# Fitting an antibody to N-acetylglutamate synthase

The surface this antibody covers on N-acetylglutamate synthase is made of two loops bearing acidic residues, the strands beside them and a stretch of helix. The binder is an Fv, a pair of heavy-chain and light-chain variable domains.

Target: MRIDYDGRQFRKLESTDGVVAVYHQRDDLVWADFAGGPVRRGSVAGTCSEDGTLRLAYTMVLTGGEVIAGHSTNTPEEGADGELLLREEWERYGPHAESGTSYLSEVTERQKQEAVR

Starting design: VH: QVQLVQSGAEVKKPGASVKVSCKASGYNSAIYPMHWVRQAPGQGLEWMGYILPAEDEIKYNEKFKGKATMTSDTSASTAYMELSSLRSDDTAVYYCARANNKIYSIAYWGQGTTVTVSS VL: DIVMTQSPSTLSASVGDRVTITCKASQSISSYLAWYQQKPGKAPKLLISDADLLLSGVPSRFSGSGSGTEFTLTISSLQPDDFATYFCQQYKSSSLTFGQGTKLEIK

Modelled complex:
């Protein structure tokens, strides 16, 4: 099942002041910008497979000045409340090498209005 | 269906400790924050913190740092909240709770656990 | 912490009355505000999210309004089942805070 990510926004679960990612998509090409919480600015680009899985490379600048590069696989899942979740399996390169799993949920239309400010 | 079932009422003496459990069913509890909220007799609701097991994340209300310890057993789908060095003003009902992630507001509550601290 | 202040603390009203409960935040919380109803011996029940979003199964006589720092809960025609304590709660910050509560009593 292909998912259209274009114009959709995602953030860490229950995070109201954290990172928000704004996705764009053209065919199998996806890209996003993100910021919030400890992230001053970040960007991703990658591909969307037929099942909606994203394979992404990302860069970001943290509020402390660190520059991070890494990659992730974001797998779409149905959440407990029927929401779209992205299970993000990520890895950072270089001297900041670490890996982990995070979950992202879609931002509501009201929350998008607040982010405009 | 989402259910949060808490351990039974406890009566303790000052200086003791108590550990309240919250068993979650009907969803994957490891990937969602579990909140703890207390309500002293005749008082309002007071947020104590949350635990998010999948990300090894715990956030405490500053008021309860050192008093409360939150843990989880993901294989048992159970969250725990331990109170140490109990005083009479720790007498309250303690709730575990989870937000509905579509609306971002706490919507699922345990039945509450009454902890009574009496001398 | 974001302090939530409710008024009044106690409200006496009769069946059929229109009642309004107010909630003030110490700083802007945009629309990240929920309203709960709690009856004695029971866990709180979520009524409204996002300041004005009525949850499924909640009677249409309940409504919410406001943004920024001032919010209201309105019950348009009070029913016997509505006598309870009501709490507002902000979730703008991950450090959640509740108002002190408003006890709605039968007159």

All structures and binding effects here come from computation, not experiment. Residues are numbered sequentially along each chain. Each variant is made from, and compared with, the current lead, which is initially the starting design.

## Around the target's A80–D81 loop

Might heavy-chain Y27→V be expected to bind more poorly? The tyrosine rests against target A80.

Result: Yes, poorer binding is expected. Valine still touches A80, but heavy-chain E57 loses its salt bridge to target K12, and heavy-chain A99 leaves target E14. The larger ring may help position the binder.

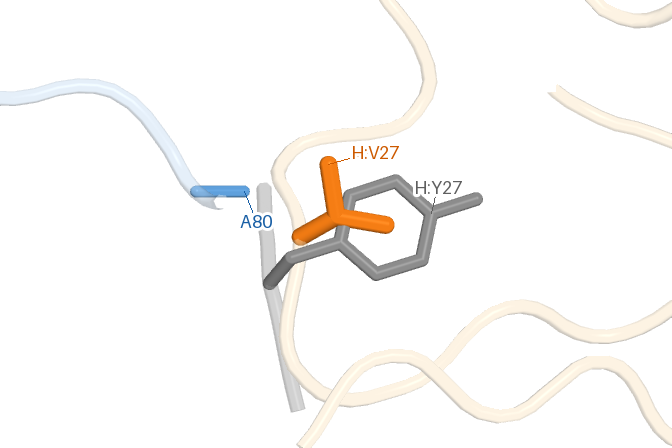
Heavy-chain Y27→V beside target A80, with the old side chain gray, the new one orange and target residues blue. Each close-up shows one of several predicted models, with close polar atoms joined by dashes; the text follows the consensus of the predictions, so the two can differ.

Should heavy-chain K102→L be avoided? The lysine lies against target G82 and E83.

Result: Not necessarily; it is predicted to be neutral, and the lead stays. Leucine meets target D81 and E83, while a few contacts elsewhere disappear. The positive charge seems dispensable despite its acidic neighbors.

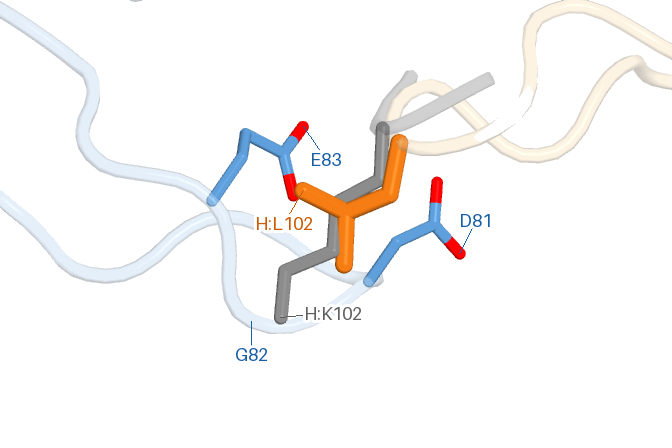
Heavy-chain K102→L with target D81, G82 and E83.

## Aromatic side chains across the interface

Is light-chain Y91→L likely to strengthen binding? The tyrosine's backbone hydrogen-bonds to target T16.

Result: Yes, stronger binding is predicted, and this variant becomes the current lead. Leucine loses that bond and only grazes target E14, S15 and T16, so the contacts do not explain the gain.

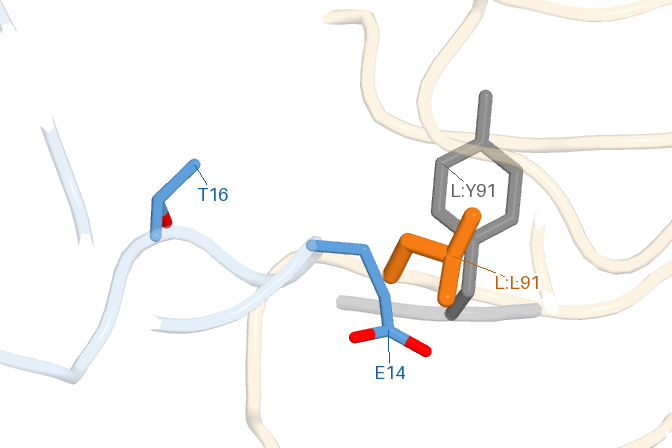
Light-chain Y91→L with target E14 and T16.

Does heavy-chain Y32→A weaken binding? The tyrosine sits against target A80 and hydrogen-bonds to both its backbone and target E83.

Result: Yes, computed binding weakens. Alanine scarcely reaches A80 and makes neither bond. Heavy-chain I31 and A54 pick up contacts, apparently too little to replace the ring and its hydroxyl.

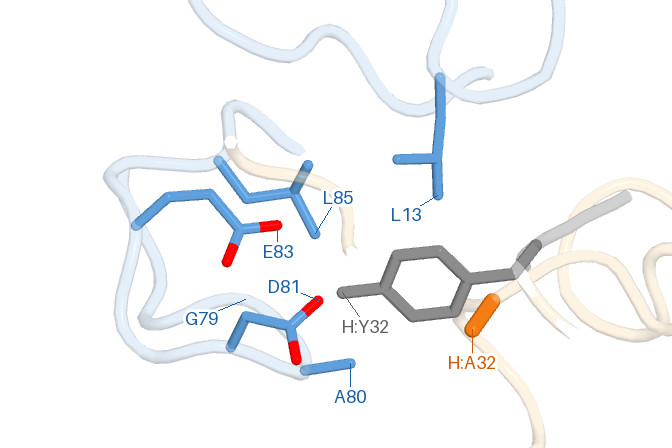
Heavy-chain Y32→A with target residues including L13, A80 and E83.

Might heavy-chain Y104→R together with light-chain D52→W be expected to bind more poorly? The tyrosine touches target R11, E14 and Q111 and hydrogen-bonds to the backbone of target E106. The aspartate forms a salt bridge with target R110.

Result: Yes, poorer binding is expected. Arginine keeps Q111 and pairs with target E114 but loses the tyrosine's other contacts. Tryptophan leans on R110 without balancing its charge. Either substitution, or both, could be responsible.

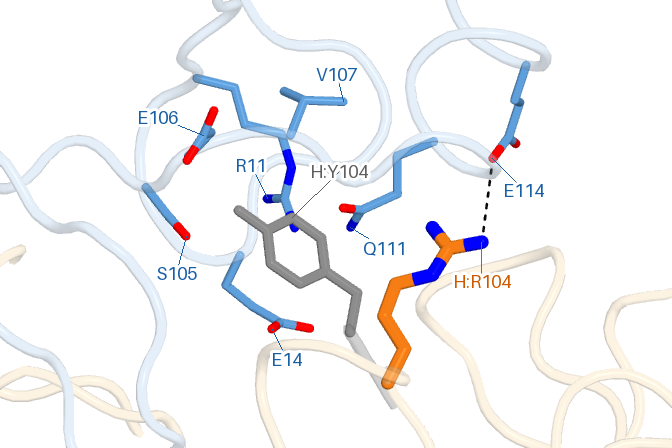
Heavy-chain Y104→R with target residues including R11, E106, Q111 and E114.

## The target's strands and the binder's rim

Should heavy-chain N101→M be avoided? The asparagine touches target E83 and hydrogen-bonds to target S105, while its backbone bonds to target D81.

Result: Yes, predicted binding drops. Methionine keeps the D81 and E83 contacts and reaches target L13, but loses the S105 bond. Heavy-chain E55 also ends up near the like-charged target E14. The longer side chain may fit awkwardly and shift its surroundings.

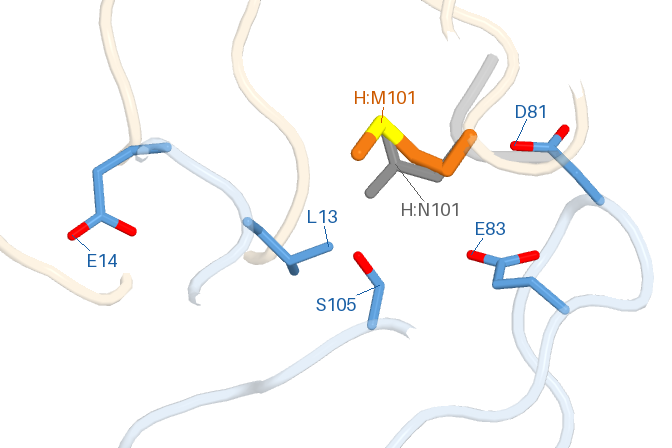
Heavy-chain N101→M with target residues including L13, D81, E83 and S105.

Are heavy-chain A54→I and A99→L together likely to strengthen binding? The first alanine only brushes target T101, and the second contacts target E14.

Result: Yes, the pair is predicted to help, and both join the current lead. Isoleucine settles against target T101 and Y103, while leucine keeps the E14 contact. Larger nonpolar side chains plausibly fill spare room, though neither can be credited alone.

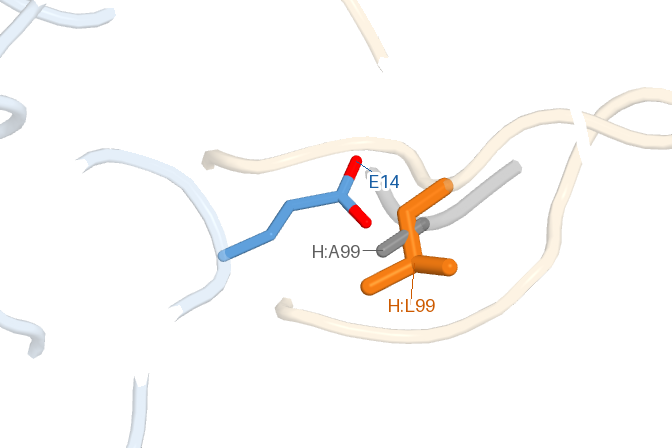
Heavy-chain A99→L with target E14.

Does light-chain S56→N weaken binding? The serine has no lasting contact with the target.

Result: No, modelled binding looks unaffected, and the lead keeps serine. Asparagine makes no consistent contact either, which probably explains the indifference.

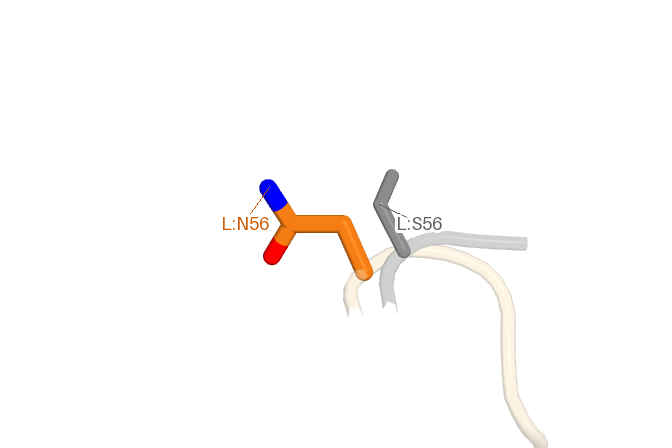
Light-chain S56→N, with no target residue close enough to draw.

Might heavy-chain I31→T be expected to bind more poorly? The isoleucine rests on target Y103.

Result: No; predicted binding is similar, and isoleucine stays. Threonine also touches Y103, suggesting that a smaller branched side chain can do the same job.

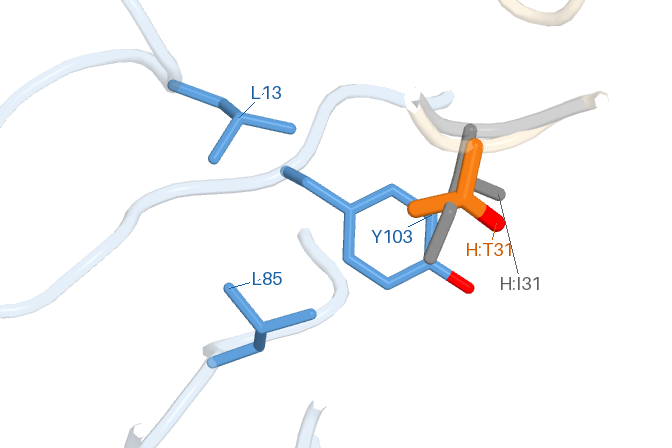
Heavy-chain I31→T with target L13, L85 and Y103.

## Charges on the target's loops

Should heavy-chain E57→K be avoided? The glutamate forms a salt bridge with target K12.

Result: No, it boosts predicted binding and enters the current lead. Lysine bridges to target E14 instead. Heavy-chain Y50 gains contact with E14, while heavy-chain H35 and L99 lose theirs. A positive charge may suit this spot because the acidic heavy-chain E55 now lies near E14 too.

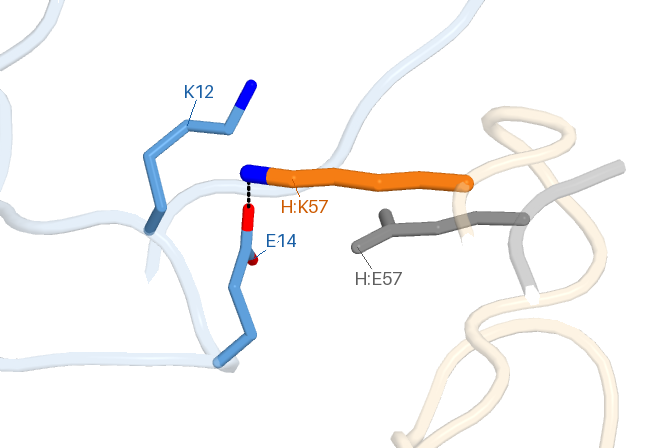
Heavy-chain E57→K with target K12 and E14.

Is heavy-chain N100→E likely to strengthen binding? The asparagine lies against target D81.

Result: No, it is predicted to be neutral and is not kept. Glutamate maintains the contact while bringing two negative charges together. Any repulsion appears small or offset.

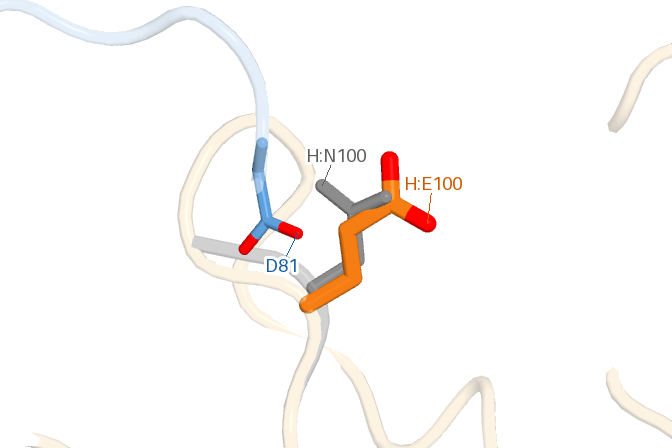
Heavy-chain N100→E with target D81.

Does heavy-chain E55→H weaken binding? The glutamate forms a salt bridge with target K12, touches target S102 and sits near target E14.

Result: Yes, in the prediction it does. Histidine keeps S102 and hydrogen-bonds to E14 and the backbone of target Y103. However, the K12 bridge goes, and heavy-chain Y32 and P33 part from target L13. These losses probably outweigh any relief from repulsion.

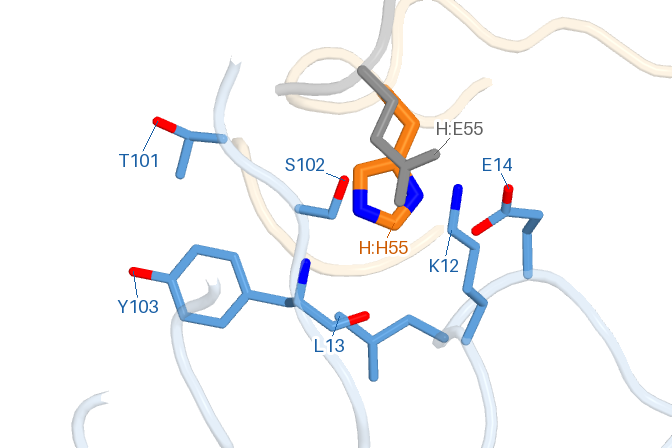
Heavy-chain E55→H with target residues including K12, E14, S102 and Y103.

## Beside target Y103 and the helix

Might heavy-chain I31→W be expected to bind more poorly? The isoleucine's partner is still target Y103.

Result: Yes, far poorer binding is expected. Tryptophan spreads over target L13, E77, L85, L86, R87 and Y103, hydrogen-bonding to E77. Meanwhile, heavy-chain Y32 and P33 lose L13, and heavy-chain E55 loses its bridge to target K12. The bulky ring seems to win its contacts by displacing more useful ones.

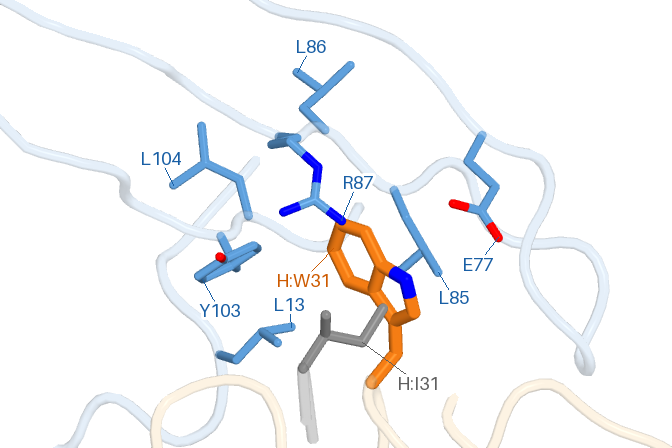
Heavy-chain I31→W with target residues including L13, E77, L85 and Y103.

Should light-chain S31→T be avoided? The serine only skims target R110.

Result: Not necessarily; the computed effect is neutral, and the lead is unchanged. Threonine is just as peripheral, which may be why. Light-chain D50 gains a salt bridge to R110 without evident benefit.

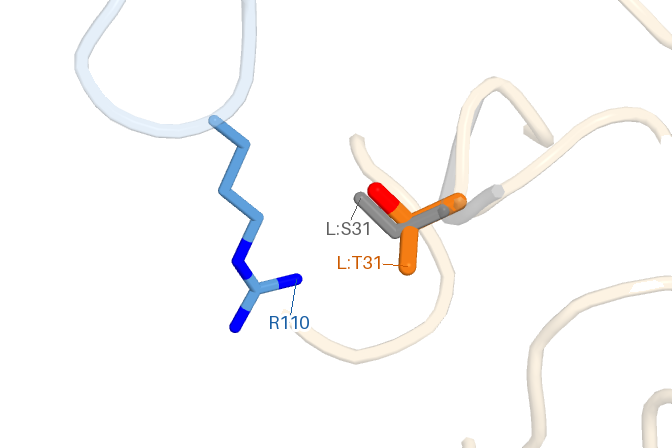
Light-chain S31→T with target R110.

## The polar patch at target E83 and S105

Is heavy-chain N101→G likely to strengthen binding? In the current lead, the asparagine hydrogen-bonds to target R11, E83 and S105, and through its backbone to target D81.

Result: No, the prediction is neutral, and asparagine stays. Glycine retains only the backbone bond. New hydrogen bonds from heavy-chain H35 to target E14 and from heavy-chain N100 to D81 may compensate.

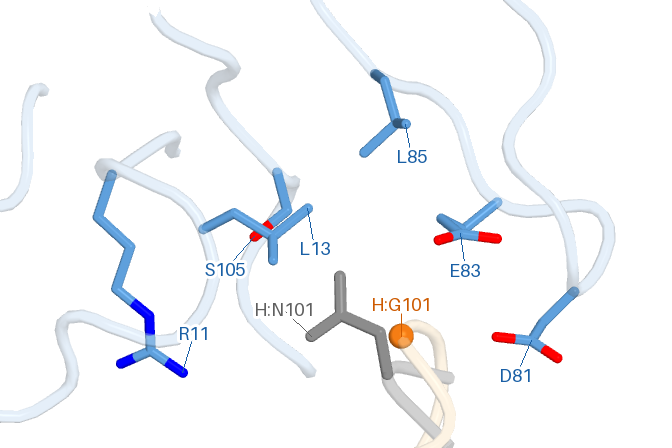
Heavy-chain N101→G with target residues including R11, D81, E83 and S105.

Does heavy-chain N101→T weaken binding? It replaces the same asparagine, bonded to target R11, D81, E83 and S105.

Result: No, predicted binding looks unaffected, and the lead stands. Threonine keeps the backbone bond to D81 and touches E83. Taken with glycine and methionine, this suggests that compactness matters more here than side-chain hydrogen bonds.

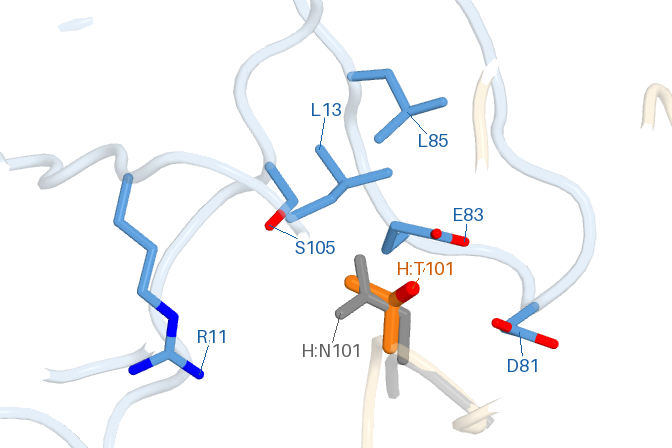
Heavy-chain N101→T with target residues including R11, D81, E83 and S105.

## The whole interface

The best design carries light-chain Y91→L and heavy-chain A54→I, A99→L and E57→K. It is predicted to bind far better than the start, and its interface is modelled with confidence.

Final design: VH: QVQLVQSGAEVKKPGASVKVSCKASGYNSAIYPMHWVRQAPGQGLEWMGYILPIEDKIKYNEKFKGKATMTSDTSASTAYMELSSLRSDDTAVYYCARLNNKIYSIAYWGQGTTVTVSS VL: DIVMTQSPSTLSASVGDRVTITCKASQSISSYLAWYQQKPGKAPKLLISDADLLLSGVPSRFSGSGSGTEFTLTISSLQPDDFATYFCQQLKSSSLTFGQGTKLEIK

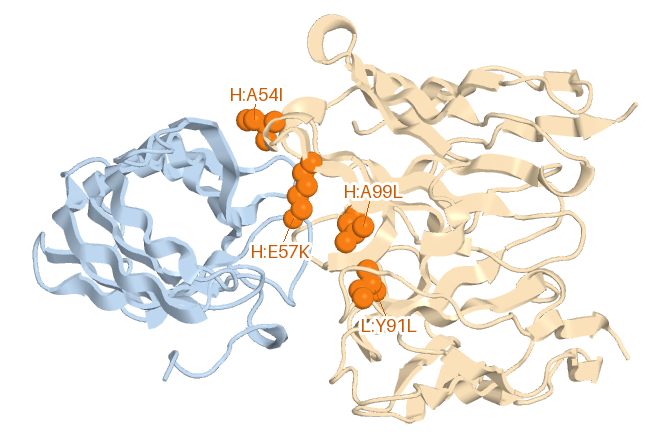
The final complex, with the target pale blue, the binder pale orange and side chains that differ from the start as orange spheres.

The predictions favor an interface carried mainly by the heavy chain. Near target A80, they prefer tyrosines at heavy-chain 27 and 32 to the smaller replacements tried. They also favor matched charges, with heavy-chain E55 facing target K12 and heavy-chain K57 facing target E14. Salt bridges also join heavy-chain R98 to target D81 and light-chain D52 to target R110, though no variant isolates either.

Nonpolar side chains are favored at light-chain 91 (leucine) and, as a pair, at heavy-chain 54 and 99 (isoleucine and leucine). Modest size suits heavy-chain 31 (isoleucine or threonine) and 101 (asparagine, threonine or glycine).

The predictions argue against methionine at heavy-chain 101, histidine at heavy-chain 55, the pairing of heavy-chain Y104→R with light-chain D52→W and, most strongly, tryptophan at heavy-chain 31.